Antibody Fv variants against a cyanobacterial protein

The target is a putative transcriptional regulator from Cyanophyceae: MPVTEPLSTAILVKEIRKRLGLTQVQFAQVLGVSFQSVNRWERSKTKPLPIVLKLLEVMVREMGENGSDLLAKYFVNQY

We start from this Fv, numbered sequentially along each chain: VH: QVQLVQSGAEVKKPGASVKVSCKAFGYNFANMNIHWVRQAPGQGLEWVGWIHGNLMILNYAQKFQGRVTMTRDTSISTAYMELSRLRSDDTAVYYCARPNVDDQSFEIWGQGTMVTVSS VL: DIQMTQSPSSVSASVGDRVTIACRASESIINALNWYQQRPGKAPQLLIYAASNLKSGVPSRFSGSGSGTDFTLTINSLQPEDFATYYCQQAYGFTLTFGGGTKLEIK

All structures and outcomes here are computed predictions, untested by experiment.

1. We begin with serine in place of heavy-chain Asn28, and predicted binding is essentially unchanged. In CDR-H1, the asparagine only grazes target Asn66, and serine has no steady contact, so little seems to be lost. The starting design remains the current lead.

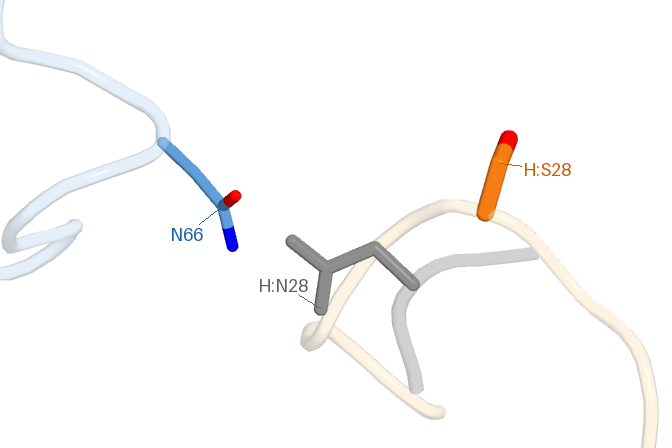
Serine in place of heavy-chain Asn28 beside target Asn66, with the old side chain gray, the new one orange and the target blue. The close-ups each come from a single predicted structure, whose polar contacts are dashed; the text follows the consensus of the predictions, so the two can differ.

2. Leucine in place of heavy-chain Ile57, in CDR-H2, is predicted to be tolerated, without gain. A faint contact shifts from target Val30 to Leu20, while other binder residues gain some contacts and lose others. We keep isoleucine.

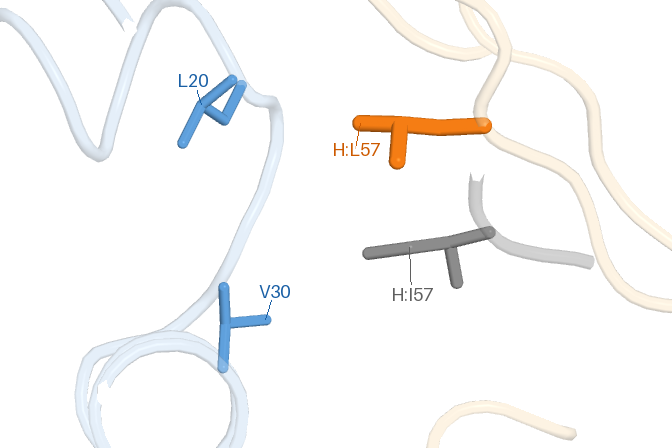
Leucine in place of heavy-chain Ile57, with target Leu20 and Val30.

3. With serine in place of heavy-chain Asn31, the modelled interaction stays about the same. This CDR-H1 asparagine brushes target Arg19 and Asn66, whereas the shorter serine reaches only Arg19. The current lead stands.

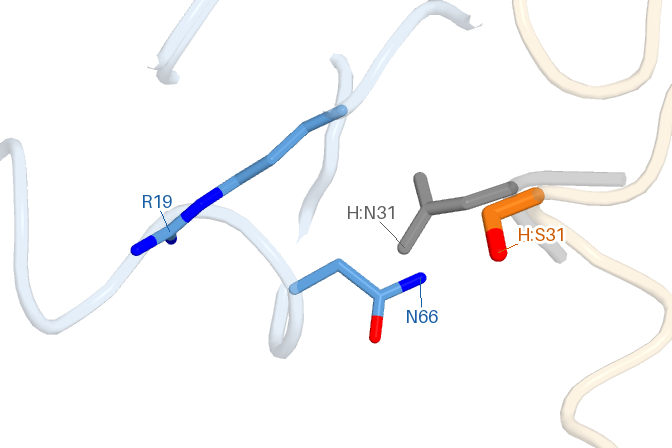
Serine in place of heavy-chain Asn31, with target Arg19 and Asn66.

4. Leucine in place of heavy-chain Val101 is predicted to weaken binding, and we set it aside. Valine, in CDR-H3, rests against target Lys18 and Gly21, but the mutant cannot be placed reliably. Perhaps a longer side chain lacks room there.

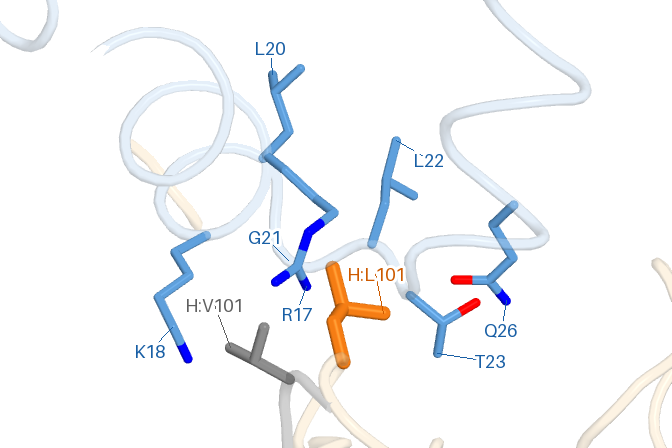
Leucine in place of heavy-chain Val101, overlaid on the earlier pose near target Lys18 and Gly21.

5. Next come threonine in place of heavy-chain Ala30, aspartate in place of heavy-chain Gln104 and threonine in place of heavy-chain Ser105. Together they are expected to hurt, and none is kept. Ala30 only skims target Asn66 and Ser105 has no steady partner, but Gln104, in CDR-H3, hydrogen-bonds to the backbone of target Gly21 and lies against Thr23 and Gln26. That makes its loss the likeliest cause, though the mutant's pose is uncertain and the effects cannot be separated.

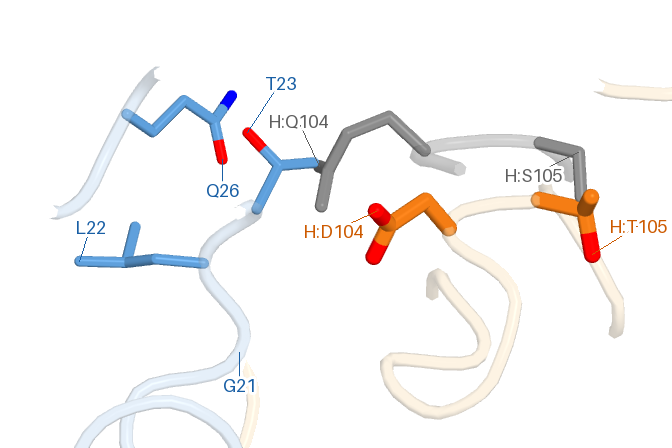
Aspartate and threonine in place of heavy-chain Gln104 and Ser105, overlaid on the earlier pose near target Gly21, Thr23 and Gln26.

6. Glutamate in place of light-chain Phe94 reduces predicted binding and is dropped. The CDR-L3 ring covers target Gln26, Gln29 and Val30, while the mutant finds no convincing position. Burying a charge against this helix is probably costly.

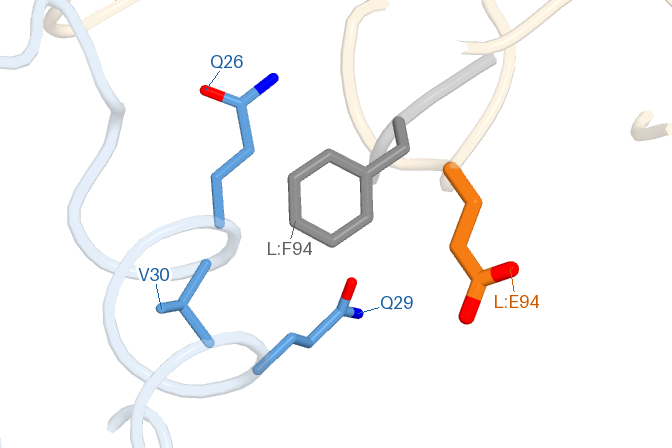
Glutamate in place of light-chain Phe94, overlaid on the earlier pose near target Gln26, Gln29 and Val30.

7. Valine in place of heavy-chain Asn33 is predicted to be damaging, so asparagine stays. Its amide, in CDR-H1, hydrogen-bonds to the backbone of target Leu20 and Gly21. Valine's side chain cannot do that, which may explain why its complex is poorly defined.

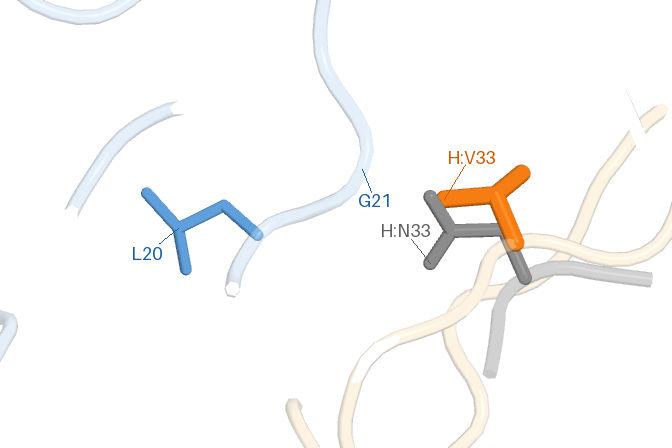
Valine in place of heavy-chain Asn33, with target Leu20 and Gly21.

8. With tryptophan in place of light-chain Tyr92, the modelled interaction gets weaker. The CDR-L3 tyrosine leans on target Val25, and the mutant has no dependable pose, possibly because the double ring is too bulky. We retain tyrosine.

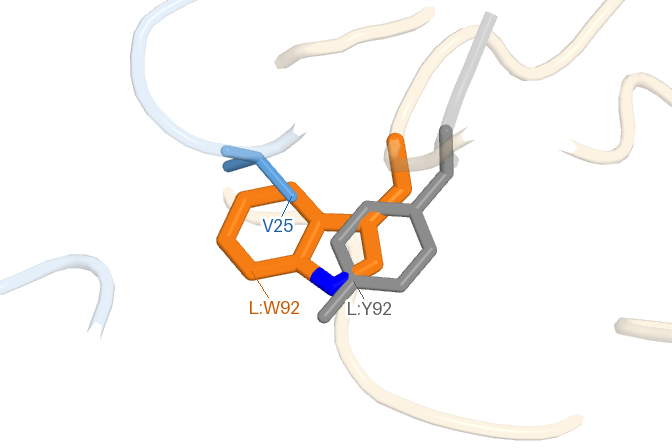
Tryptophan in place of light-chain Tyr92, with target Val25.

9. Glutamine in place of light-chain Phe94 is expected to hurt, and is left behind. The ring's packing against target Gln26, Gln29 and Val30 gives way to an uncertain arrangement. Since glutamine is neutral, the trouble here seems to extend beyond charge to polarity.

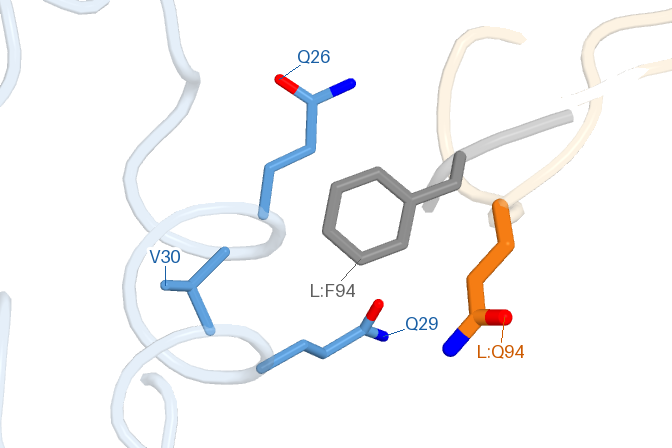
Glutamine in place of light-chain Phe94, overlaid on the earlier pose near target Gln26, Gln29 and Val30.

10. Leucine in place of light-chain Phe94 is predicted to strengthen binding greatly, and this mutant becomes the current lead. Like the ring, leucine meets target Gln26, Gln29 and Val30, but contacts shift elsewhere. Heavy-chain Asn31 and Trp50 now pack against target Arg19 and Leu22, respectively, and heavy-chain His52 moves its hydrogen bond from the backbone of target Leu20 to that of Arg19. Heavy-chain Val101 loses its packing with target Lys18, and heavy-chain Asp102 its salt bridge to target Arg17. A smaller side chain that is still hydrophobic may let the whole Fv settle better.

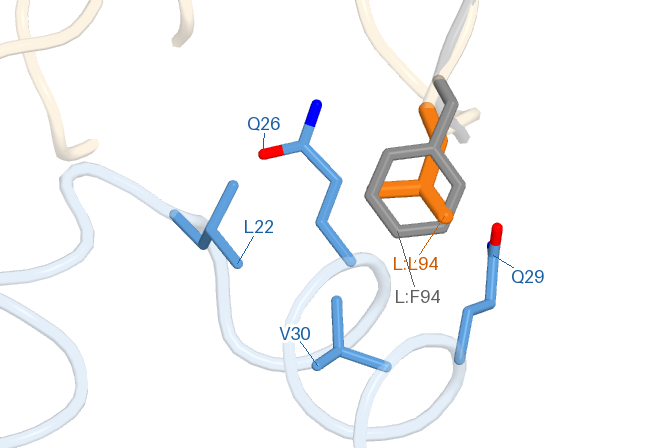
Leucine in place of light-chain Phe94, with target Leu22, Gln26, Gln29 and Val30.

11. Methionine in place of heavy-chain Gln104 sharply reduces predicted binding and is discarded. The mutant cannot be positioned with confidence. Methionine has similar reach but lacks the amide, suggesting that glutamine's hydrogen bond to the backbone of target Gly21 matters.

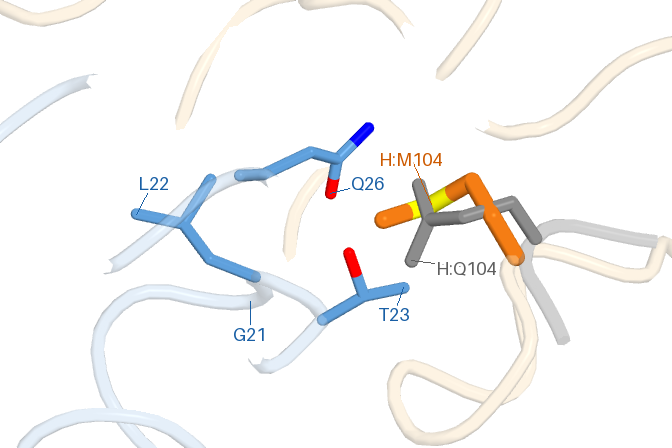
Methionine in place of heavy-chain Gln104, with target Gly21, Thr23 and Gln26.

12. Aspartate in place of heavy-chain Gln104, now alone, is predicted to be very damaging. Again no reliable pose emerges. Aspartate is shorter, charged and unable to donate a hydrogen bond, so it probably cannot reproduce glutamine's contact with target Gly21. Glutamine stays.

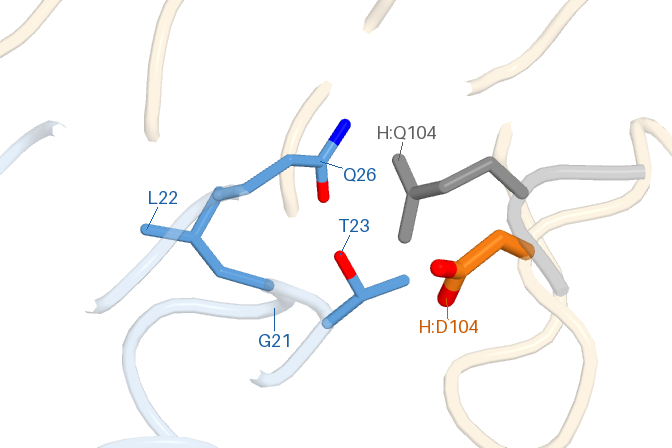
Aspartate in place of heavy-chain Gln104, overlaid on the earlier pose near target Gly21, Thr23 and Gln26.

13. This mutant combines asparagine in place of heavy-chain Asp102 with leucines in place of light-chain Tyr92 and Gly93. Predicted binding is reduced, and the current lead holds. Before and after, these positions respectively graze target Thr23, pack against Val25 and hydrogen-bond through their own backbone to Gln26. Heavy-chain Asn54 even gains contact with target Met63, so the contacts do not explain the decline.

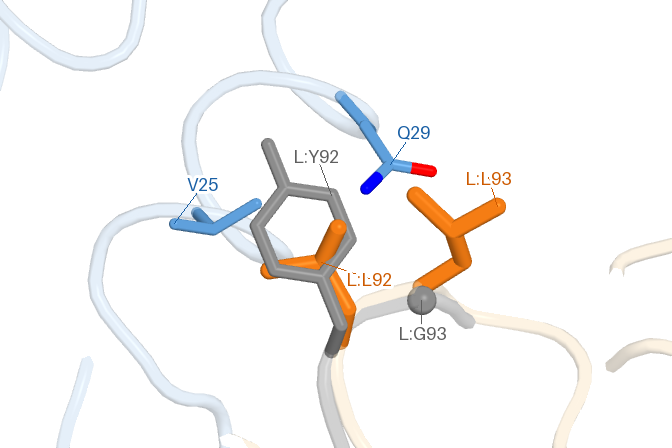
Leucines in place of light-chain Tyr92 and Gly93, with target Val25 and Gln29.

14. Leucine in place of heavy-chain Asn33 is expected to hurt badly and is not kept. As with valine, the placement is uncertain. Leucine is close to asparagine in size, so its inability to hydrogen-bond to target Leu20 and Gly21 is the likely problem.

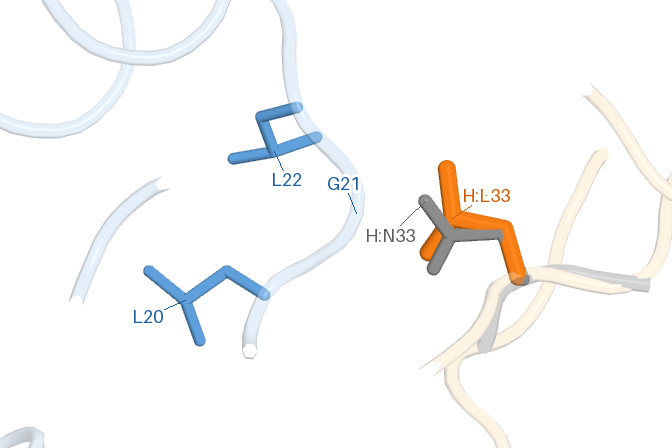
Leucine in place of heavy-chain Asn33, with target Leu20, Gly21 and Leu22.

15. With asparagine in place of heavy-chain His52, in CDR-H2, the modelled interaction gets much weaker. Asparagine keeps histidine's hydrogen bond to the backbone of target Arg19 and its packing against Leu20, and adds a bond to the Leu20 backbone. Heavy-chain Asn54 gains hydrogen bonds too. However, heavy-chain Asn33 loses its bonds to target Leu20 and Gly21, and heavy-chain Ala30 its packing with target Asn66, which may outweigh the gains. We keep histidine.

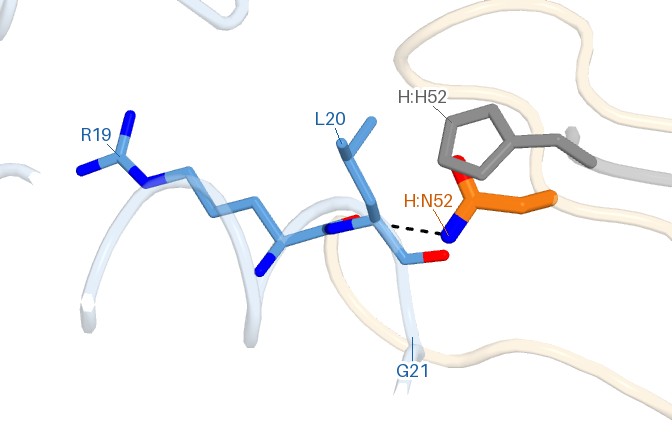
Asparagine in place of heavy-chain His52, with target Arg19, Leu20 and Gly21.

16. Arginine in place of heavy-chain Met32 is predicted to be advantageous and joins the current lead. The CDR-H1 methionine has no lasting target contact, and arginine only just reaches target Arg19. So faint a contact leaves the gain unexplained.

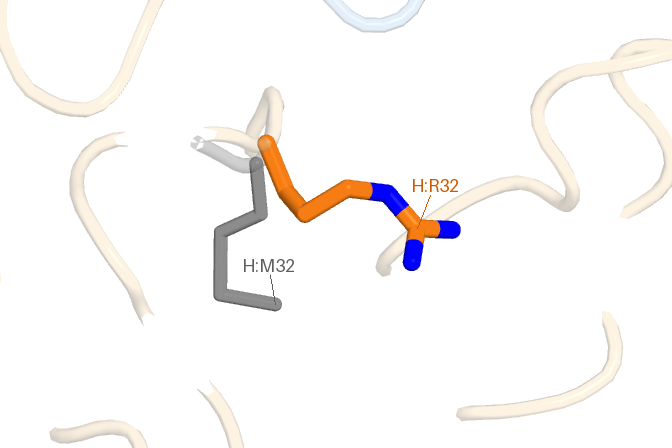
Arginine in place of heavy-chain Met32, with no target residue close enough to draw.

17. Now take tyrosine in place of heavy-chain Ile57, asparagine in place of heavy-chain Val101 and threonine in place of light-chain Leu94. They are predicted to weaken binding severely, and none carries forward. Beforehand, isoleucine brushes target Leu20, valine sits against Gly21, and leucine covers Gln26, Gln29 and Val30. Afterward, the pose is unresolved. Making these hydrophobic positions more polar may spoil their packing, but we cannot single out one substitution.

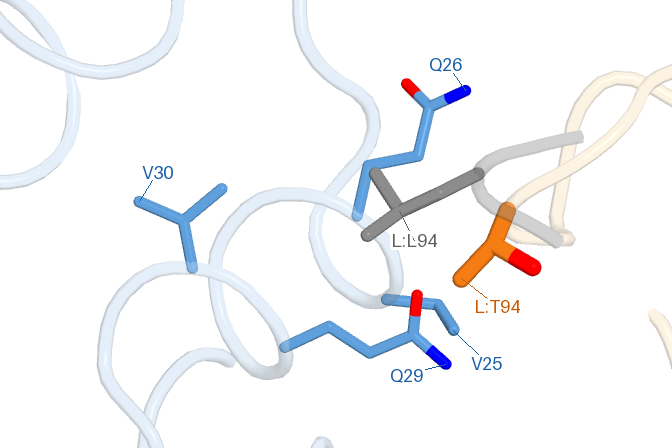
Threonine in place of light-chain Leu94, with target Val25, Gln26, Gln29 and Val30.

18. In heavy-chain CDR-H2, we have isoleucine in place of Leu55, tyrosine in place of Met56 and leucine in place of Ile57. Predicted binding is improved, and all three enter the current lead. Ile55 preserves the packing against target Leu20, Glu62 and Met63. Position 56, previously without a steady partner, hydrogen-bonds through its backbone to target Glu62. Position 57 goes from grazing target Leu20 to nestling against Leu20 and Val30, and heavy-chain Asn54 gains contact with target Met63. The loop seems to fit more closely, but credit belongs to the group, as Leu57 alone made little difference in the starting design.

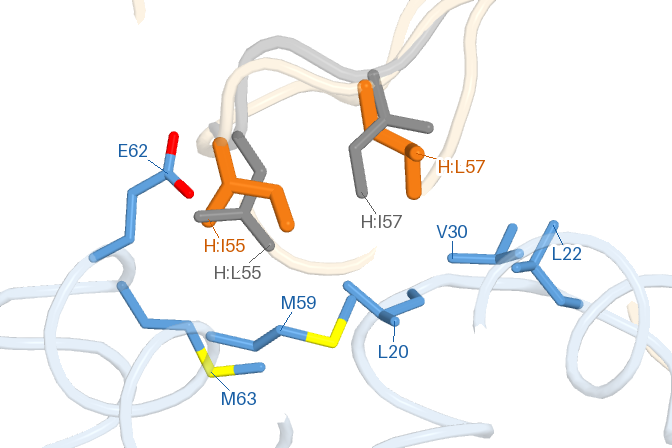
Isoleucine and leucine in place of heavy-chain Leu55 and Ile57, with target Leu20, Val30, Glu62 and Met63.

The best design overall carries light-chain Leu94 with heavy-chain Arg32, Ile55, Tyr56 and Leu57, and is predicted to bind far better than the start: VH: QVQLVQSGAEVKKPGASVKVSCKAFGYNFANRNIHWVRQAPGQGLEWVGWIHGNIYLLNYAQKFQGRVTMTRDTSISTAYMELSRLRSDDTAVYYCARPNVDDQSFEIWGQGTMVTVSS VL: DIQMTQSPSSVSASVGDRVTIACRASESIINALNWYQQRPGKAPQLLIYAASNLKSGVPSRFSGSGSGTDFTLTINSLQPEDFATYYCQQAYGLTLTFGGGTKLEIK

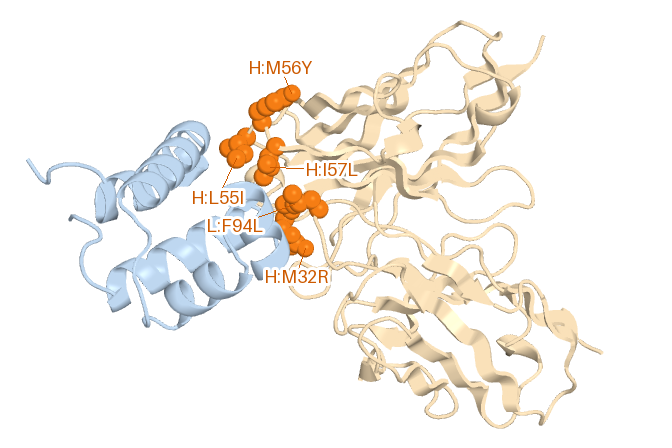
The final complex, with the target pale blue, the binder pale orange and side chains that differ from the start as orange spheres.

What does this target want from a binder? Along the target backbone from Arg19 to Gly21, the predictions favor precisely placed hydrogen-bonding side chains: heavy-chain Asn33, His52 and Gln104. Against target Gln26, Gln29 and Val30, they favor a medium-sized hydrophobic residue at light-chain 94, where leucine fares far better than phenylalanine. Around target Leu20, Val30, Glu62 and Met63, they favor aliphatic heavy-chain Ile55 and Leu57 together with Tyr56. Heavy-chain Arg32 is expected to help for unclear reasons, while heavy-chain 28 and 31 tolerate serine in the starting design.

The predictions argue against polar or charged residues at light-chain 94, extra bulk at heavy-chain 101 or light-chain 92, and substitutions that sacrifice the hydrogen bonds of heavy-chain Asn33 or Gln104, even when new contacts appear nearby.